Researcher: The target is a CHCH domain-containing protein from Caryophyllales, possibly just one domain of it: MAASAVDAVGEPIPTSAVLMASSKHIGLRCHGENVEFLKCKKKDSNPEKCLDKGNQVTRCVFGLLRDLHQRCTKEMDSYVGCMYYHTNEFDLCRKEQQEFEKACPLE

The starting minibinder is: EDFRDRFDDKEVRELIKALTKFLQKKSSGGGDEDDRDKIIEVGAVLAIDPPDPEVQEEILKLLEALVD

Co-folded model of the target and the binder:
């Protein structure tokens, strides 16, 4: 089973492995959106009150995942495959992480 | 557009397991601080559109524990 970050039409597949492999890039590009969502949820536990903030996170993350896969196809899929195989253990995939970050620098 | 039905219950549960495991590592004095930050960012993404409110609350509680 090939673990790919996108489906047959090129849309990101937000599996746990894909999100975990991209997490550092998410934290740099989408941190502001994540923070605004978490602030909203801490202030108001009603799910409907924070839907707009949640949609902003979703758009940022999916845009980022598309960008990463276009720029770093093999490296991203390799890191995603490693995380999938090892059930999201960061410690077991540091080599793949380094290759991915070399191909798609955090800046 | 509607993100609520995009996350499979299995994927949400896999990330809850990863969060819980990392919290146990932190309790034992282990765990990489960079990995903690990464898990928090992913947890926030999953908390946006969980399959139900109980799962959302579970994710939010785990994230709060990781911050402290």
């Amino acid at each position: 089973m090939a673990a790919s970050a996108v489906d047959a039409v090129g849309e990101p597949i937000p599996t746990s492995a894909v999100l975990m492999a991209s997490s550092k890039h998410i934290g740099l590009r989408c941190h502001g959106e994540n923070v605004e969502f978490l602030k909203c949820k801490k202030k108001d536990s009603n799910p409907e009150k924070c839907l707009d903030k949640g949609n902003q996170v979703t758009r940022c993350v999916f845009g980022l995942l598309r960008d990463l896969h276009q720029r770093c196809t093999k490296e991203m899929d390799s890191y995603v495959g490693c995380m999938y195989y090892h059930t999201n253990e960061f410690d077991l995939c540091r080599k793949e992480q380094q290759e991915f970050e070399k191909a798609c620098p955090l800046e | 557009e509607d993100f609520r039905d995009r996350f499979d219950d299995k994927e949400v549960r896999e990330l809850i397991k990863a969060l819980t495991k990392f919290l146990q590592k932190k309790s034992s004095g282990g765990g990489d601080e960079d990995d903690r930050d990464k898990i928090i960012e992913v947890g926030a993404v999953l908390a946006i559109d969980p399959p139900d409110p109980e799962v959302q609350e579970e994710i939010l509680k785990l994230l709060e524990a990781l911050v402290d």

Modeller: Every structure and outcome here is computed, by comparing predicted interfaces, and none is measured.

Researcher: Is the binder substitution Q56E a predicted downgrade from the starting sequence?

Modeller: No, essentially a lateral move, so it is not kept. In the binder's third helix, a hydrogen bond to target K41 becomes a salt bridge, with no apparent benefit.

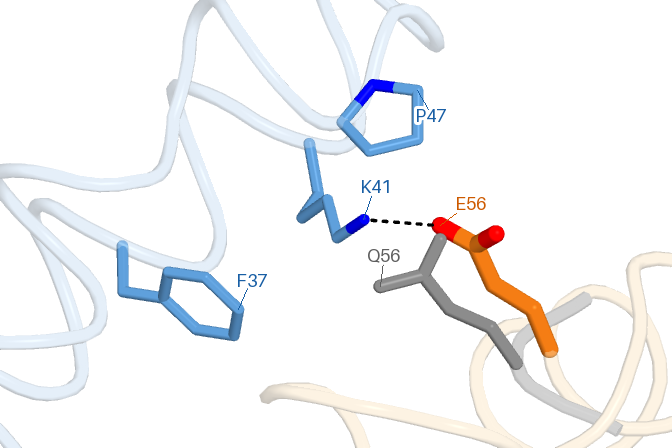
Q56E near target F37, K41 and P47, with the old side chain gray, the new one orange and target residues blue. These views use one predicted model apiece and draw its polar contacts as dashes; the discussion ignores those that don't recur across predictions.

Researcher: Is K21Y predicted to bind more strongly or more weakly?

Modeller: Far more weakly. K21, in the binder's first helix, forms a salt bridge with target E89. With tyrosine, no reliable binding arrangement emerges; the bulky ring may fit poorly.

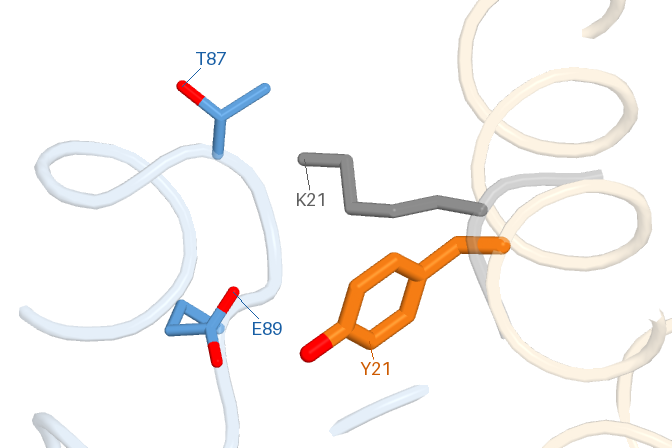
K21Y near target T87 and E89.

Researcher: How does A18N affect the prediction?

Modeller: It probably underperforms the parent sequence. This first-helix alanine only grazes target M20 and N88. The asparagine candidate's placement is uncertain, leaving the cause unclear.

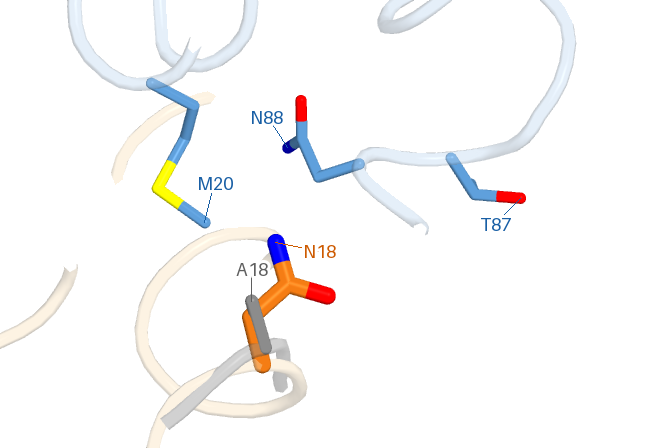
A18N near target M20, T87 and N88.

Researcher: Do D35E and V42A together make a predicted downgrade?

Modeller: Yes, a large one. In the binder's second helix, D35 rests against target F90 and pairs with R94, while V42 contacts target L19, M20 and S23. The candidate has no dependable docked structure, and either substitution could be responsible.

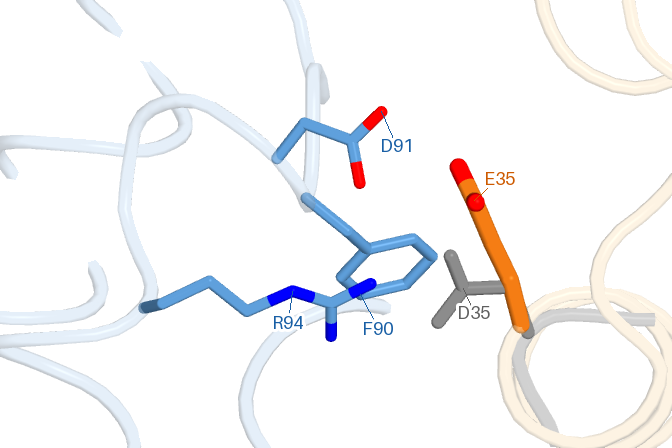
D35E near target F90, D91 and R94.

Researcher: Should we expect stronger or weaker binding from E11D?

Modeller: Stronger, and it becomes the parent sequence. The shorter first-helix acid keeps the contact with target T15 and the hydrogen bonds to target S16, including its backbone. It also nestles against S16, suggesting a snugger fit.

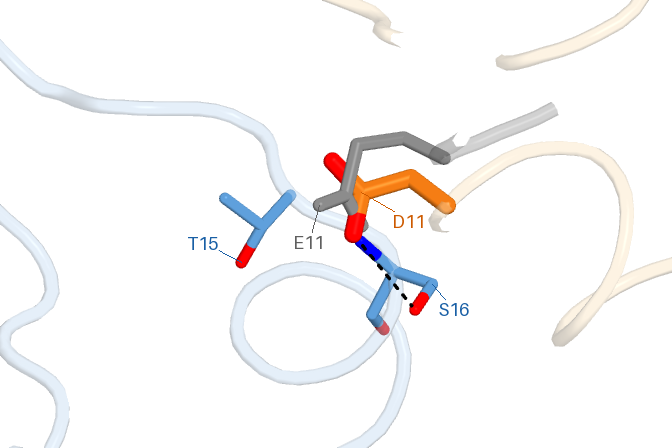
E11D near target T15 and S16.

Researcher: How does F7M compare with that new parent in the model?

Modeller: It probably outperforms it, and is carried forward. Both side chains reach from the binder's opening loop to target P14 and L19. Flexible methionine may settle better, though the contacts do not explain the gain.

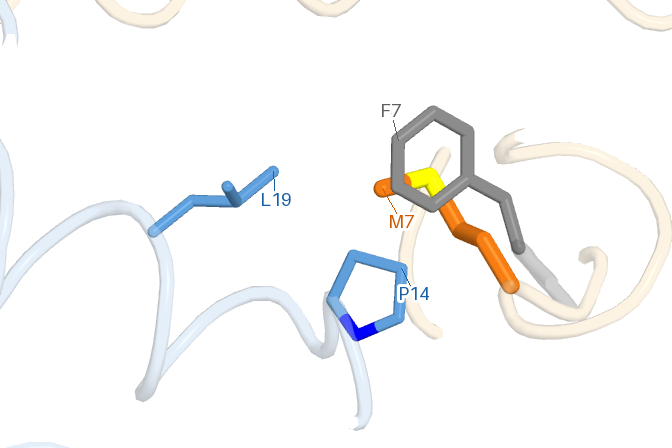
F7M near target P14 and L19.

Researcher: Is combining A18Q with Q56E a predicted downgrade?

Modeller: No, an upgrade, and both are kept. Where alanine hardly reached, Q18 lies against target M20 and N88 and hydrogen-bonds to the backbone of target T87. E56 again pairs with target K41. Its earlier neutral result points toward Q18, whose length may allow a bond that asparagine cannot make, but Q18 is not assessed alone.

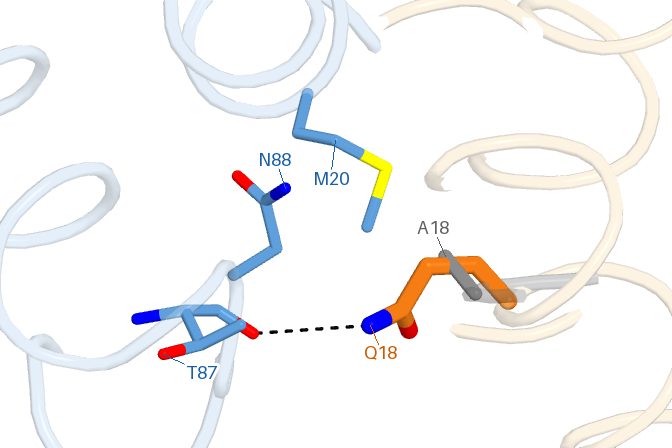
A18Q near target M20, T87 and N88.

Researcher: Is the E1K and D34N candidate modelled as a stronger binder or a weaker one?

Modeller: Neither; it is about equivalent, and the parent stays. Lysine gives up the binder terminus's contact with target F62 and salt bridge to R66, but also removes a like charge near target E11. Binder position 34 has no lasting contact either way.

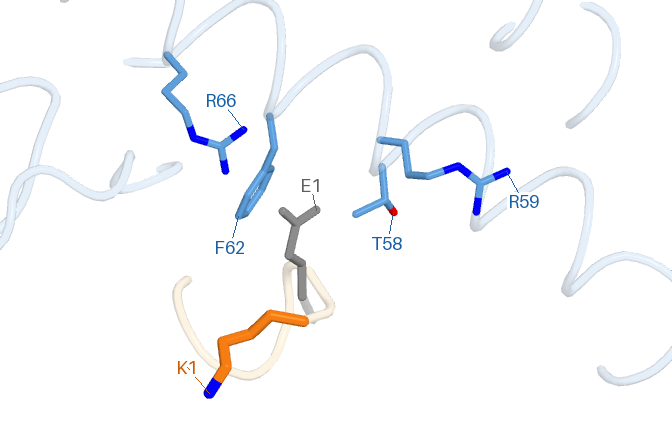
E1K near target T58, R59, F62 and R66.

Researcher: What is the predicted effect of K38M with V45S?

Modeller: It falls far below the parent. In the second helix, M38 retains lysine's packing against target S23, K24 and F90 and removes a positive charge near R94. S45 trades a greasy contact with target L19 for a hydrogen bond to N34. That may be a poor exchange, although the two effects cannot be separated.

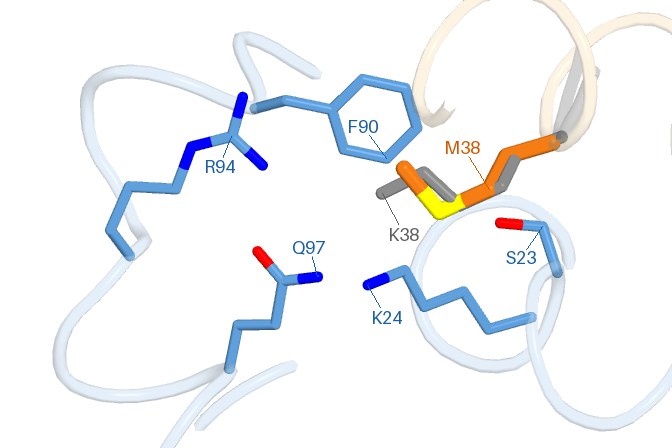
K38M near target S23, K24, F90, R94 and Q97.

Researcher: Would R6H with E56A be a predicted downgrade?

Modeller: Yes. In the opening loop, histidine keeps arginine's contact with target P14 and adds F62, while A56 loses the salt bridge to target K41. Leaving that lysine without this polar partner may hurt, but histidine could also contribute.

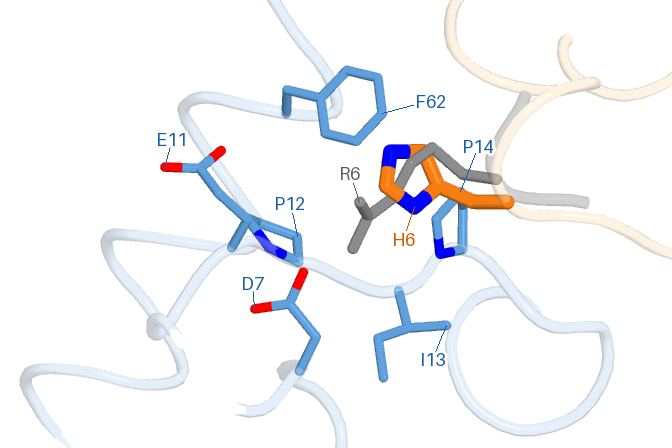
R6H near target D7, E11, P12, I13, P14 and F62.

Researcher: Do E14A and Q18P point to stronger or weaker predicted binding?

Modeller: Much weaker. Binder E14 touches target S16 and hydrogen-bonds to N88, while alanine scarcely reaches either. P18 loses the bond to target T87 and most packing against M20 and N88. Proline may also distort the first helix.

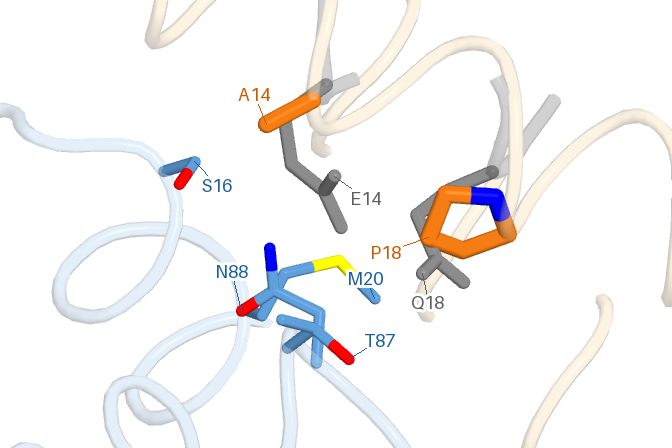
Q18P and E14A near target S16, M20, T87 and N88.

Researcher: How does K21A fare in the prediction?

Modeller: It probably matches the parent, which stays unchanged. The salt bridge to target E89 disappears at little cost, suggesting that tyrosine's earlier trouble comes from the ring itself rather than the missing charge.

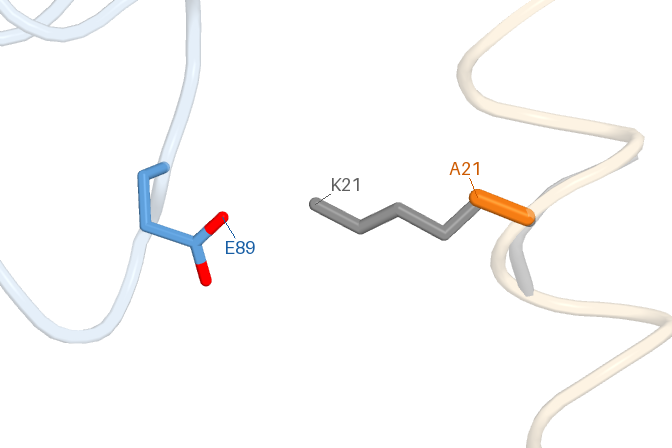
K21A near target E89.

Researcher: Should E14G with E56Q count as a predicted downgrade?

Modeller: Yes. Glycine loses the contacts with target S16 and N88 and may loosen the helix, and binder Q18 no longer lies against target M20. Q56 still hydrogen-bonds to target K41. Since glutamine and glutamate look interchangeable there earlier, glycine is the likelier cause.

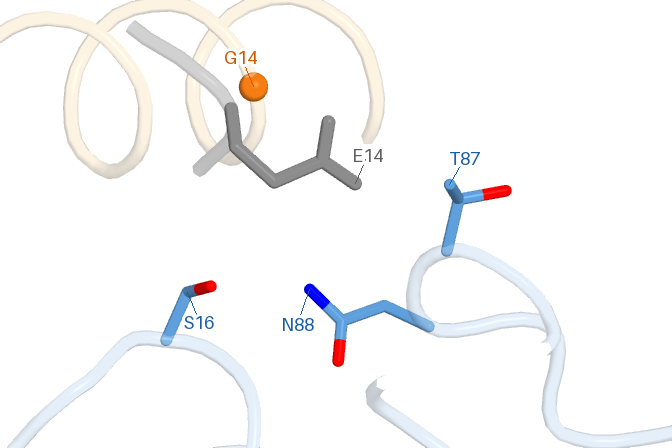
E14G near target S16, T87 and N88.

Researcher: Are K38R and I48V together expected to strengthen or weaken binding?

Modeller: Strengthen it, and both join the parent sequence. R38 keeps lysine's packing and adds hydrogen bonds to target S23, Y79, Q97 and the M20 backbone, despite the like charge of nearby R94. Arginine's broad tip suits such a cluster of acceptors. Further along the helix, V48 retains target F37 and V57 and adds G54. Either substitution could supply the gain.

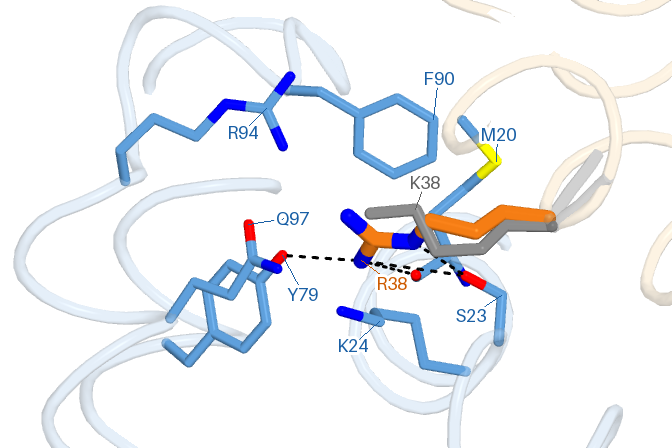
K38R near target M20, S23, K24, Y79, F90, R94 and Q97.

Researcher: What does the model make of V42A alone?

Modeller: It probably underperforms the parent. Alanine still touches target L19 but loses M20 and S23, so valine's branches seem needed to fill this space.

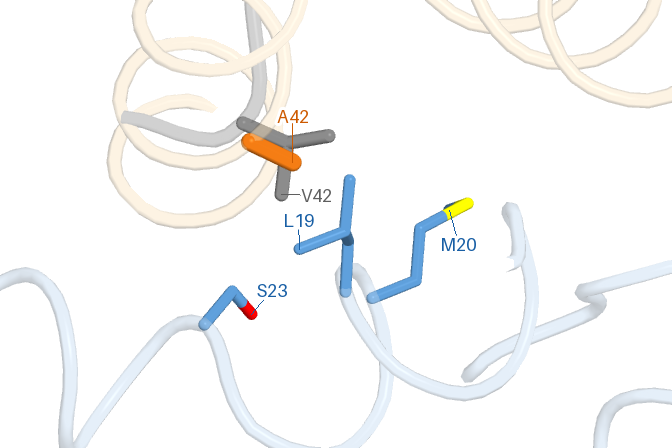
V42A near target L19, M20 and S23.

Researcher: Is D9N with D49L a predicted downgrade?

Modeller: Yes, a large one. Neither binder position, in the first helix and the loop after the second, holds a steady target contact before or after. The contacts offer no explanation; altered folding or overall charge is possible.

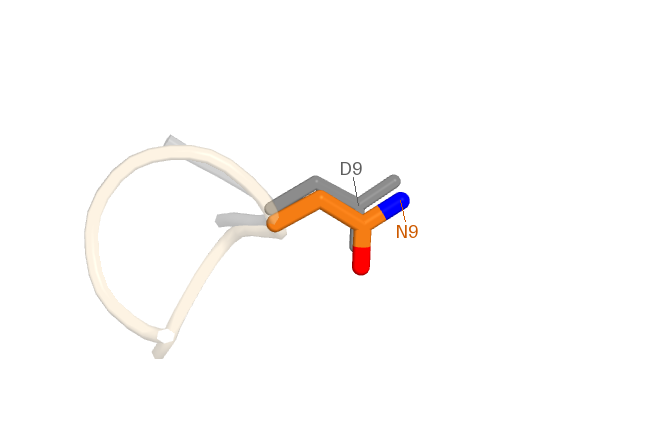
D9N, with no target residue close enough to draw.

Researcher: Which design is best overall?

Modeller: The one carrying F7M, D11 in place of E11, A18Q, K38R, I48V and Q56E. It is predicted to be far better than the start, with a confidently modelled interface: EDFRDRMDDKDVRELIKQLTKFLQKKSSGGGDEDDRDRIIEVGAVLAVDPPDPEVEEEILKLLEALVD

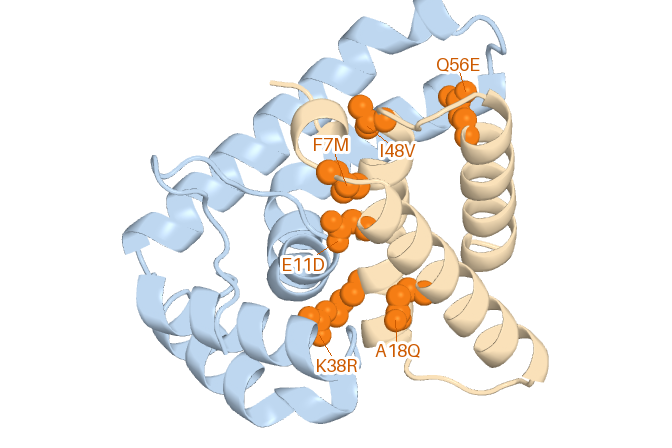
The final complex, with the target pale blue, the binder pale orange and substituted side chains as orange spheres.

Researcher: What does this target want from a binder?

Modeller: The predictions favor hydrophobic packing surrounded by well-placed hydrogen bonds. Binder M7 covers target P14, and V42 fills the space by target L19, M20 and S23. Binder V45 against L19 and V48 against F37 extend that packing.

Among polar groups, they favor a short acid at binder position 11 for target S16. With less certainty, because these positions change in pairs, they favor E14 and Q18 by target T87 and N88, arginine at 38 for target S23, Y79 and Q97, and glutamate or glutamine at 56 for target K41. The salt bridge from binder K21 looks dispensable.

They disfavor tyrosine at 21, asparagine at 18 and alanine at 42. Paired results also caution against proline or glycine in the first helix, serine at 45, and replacing D9 and D49 together, even though neither steadily touches the target.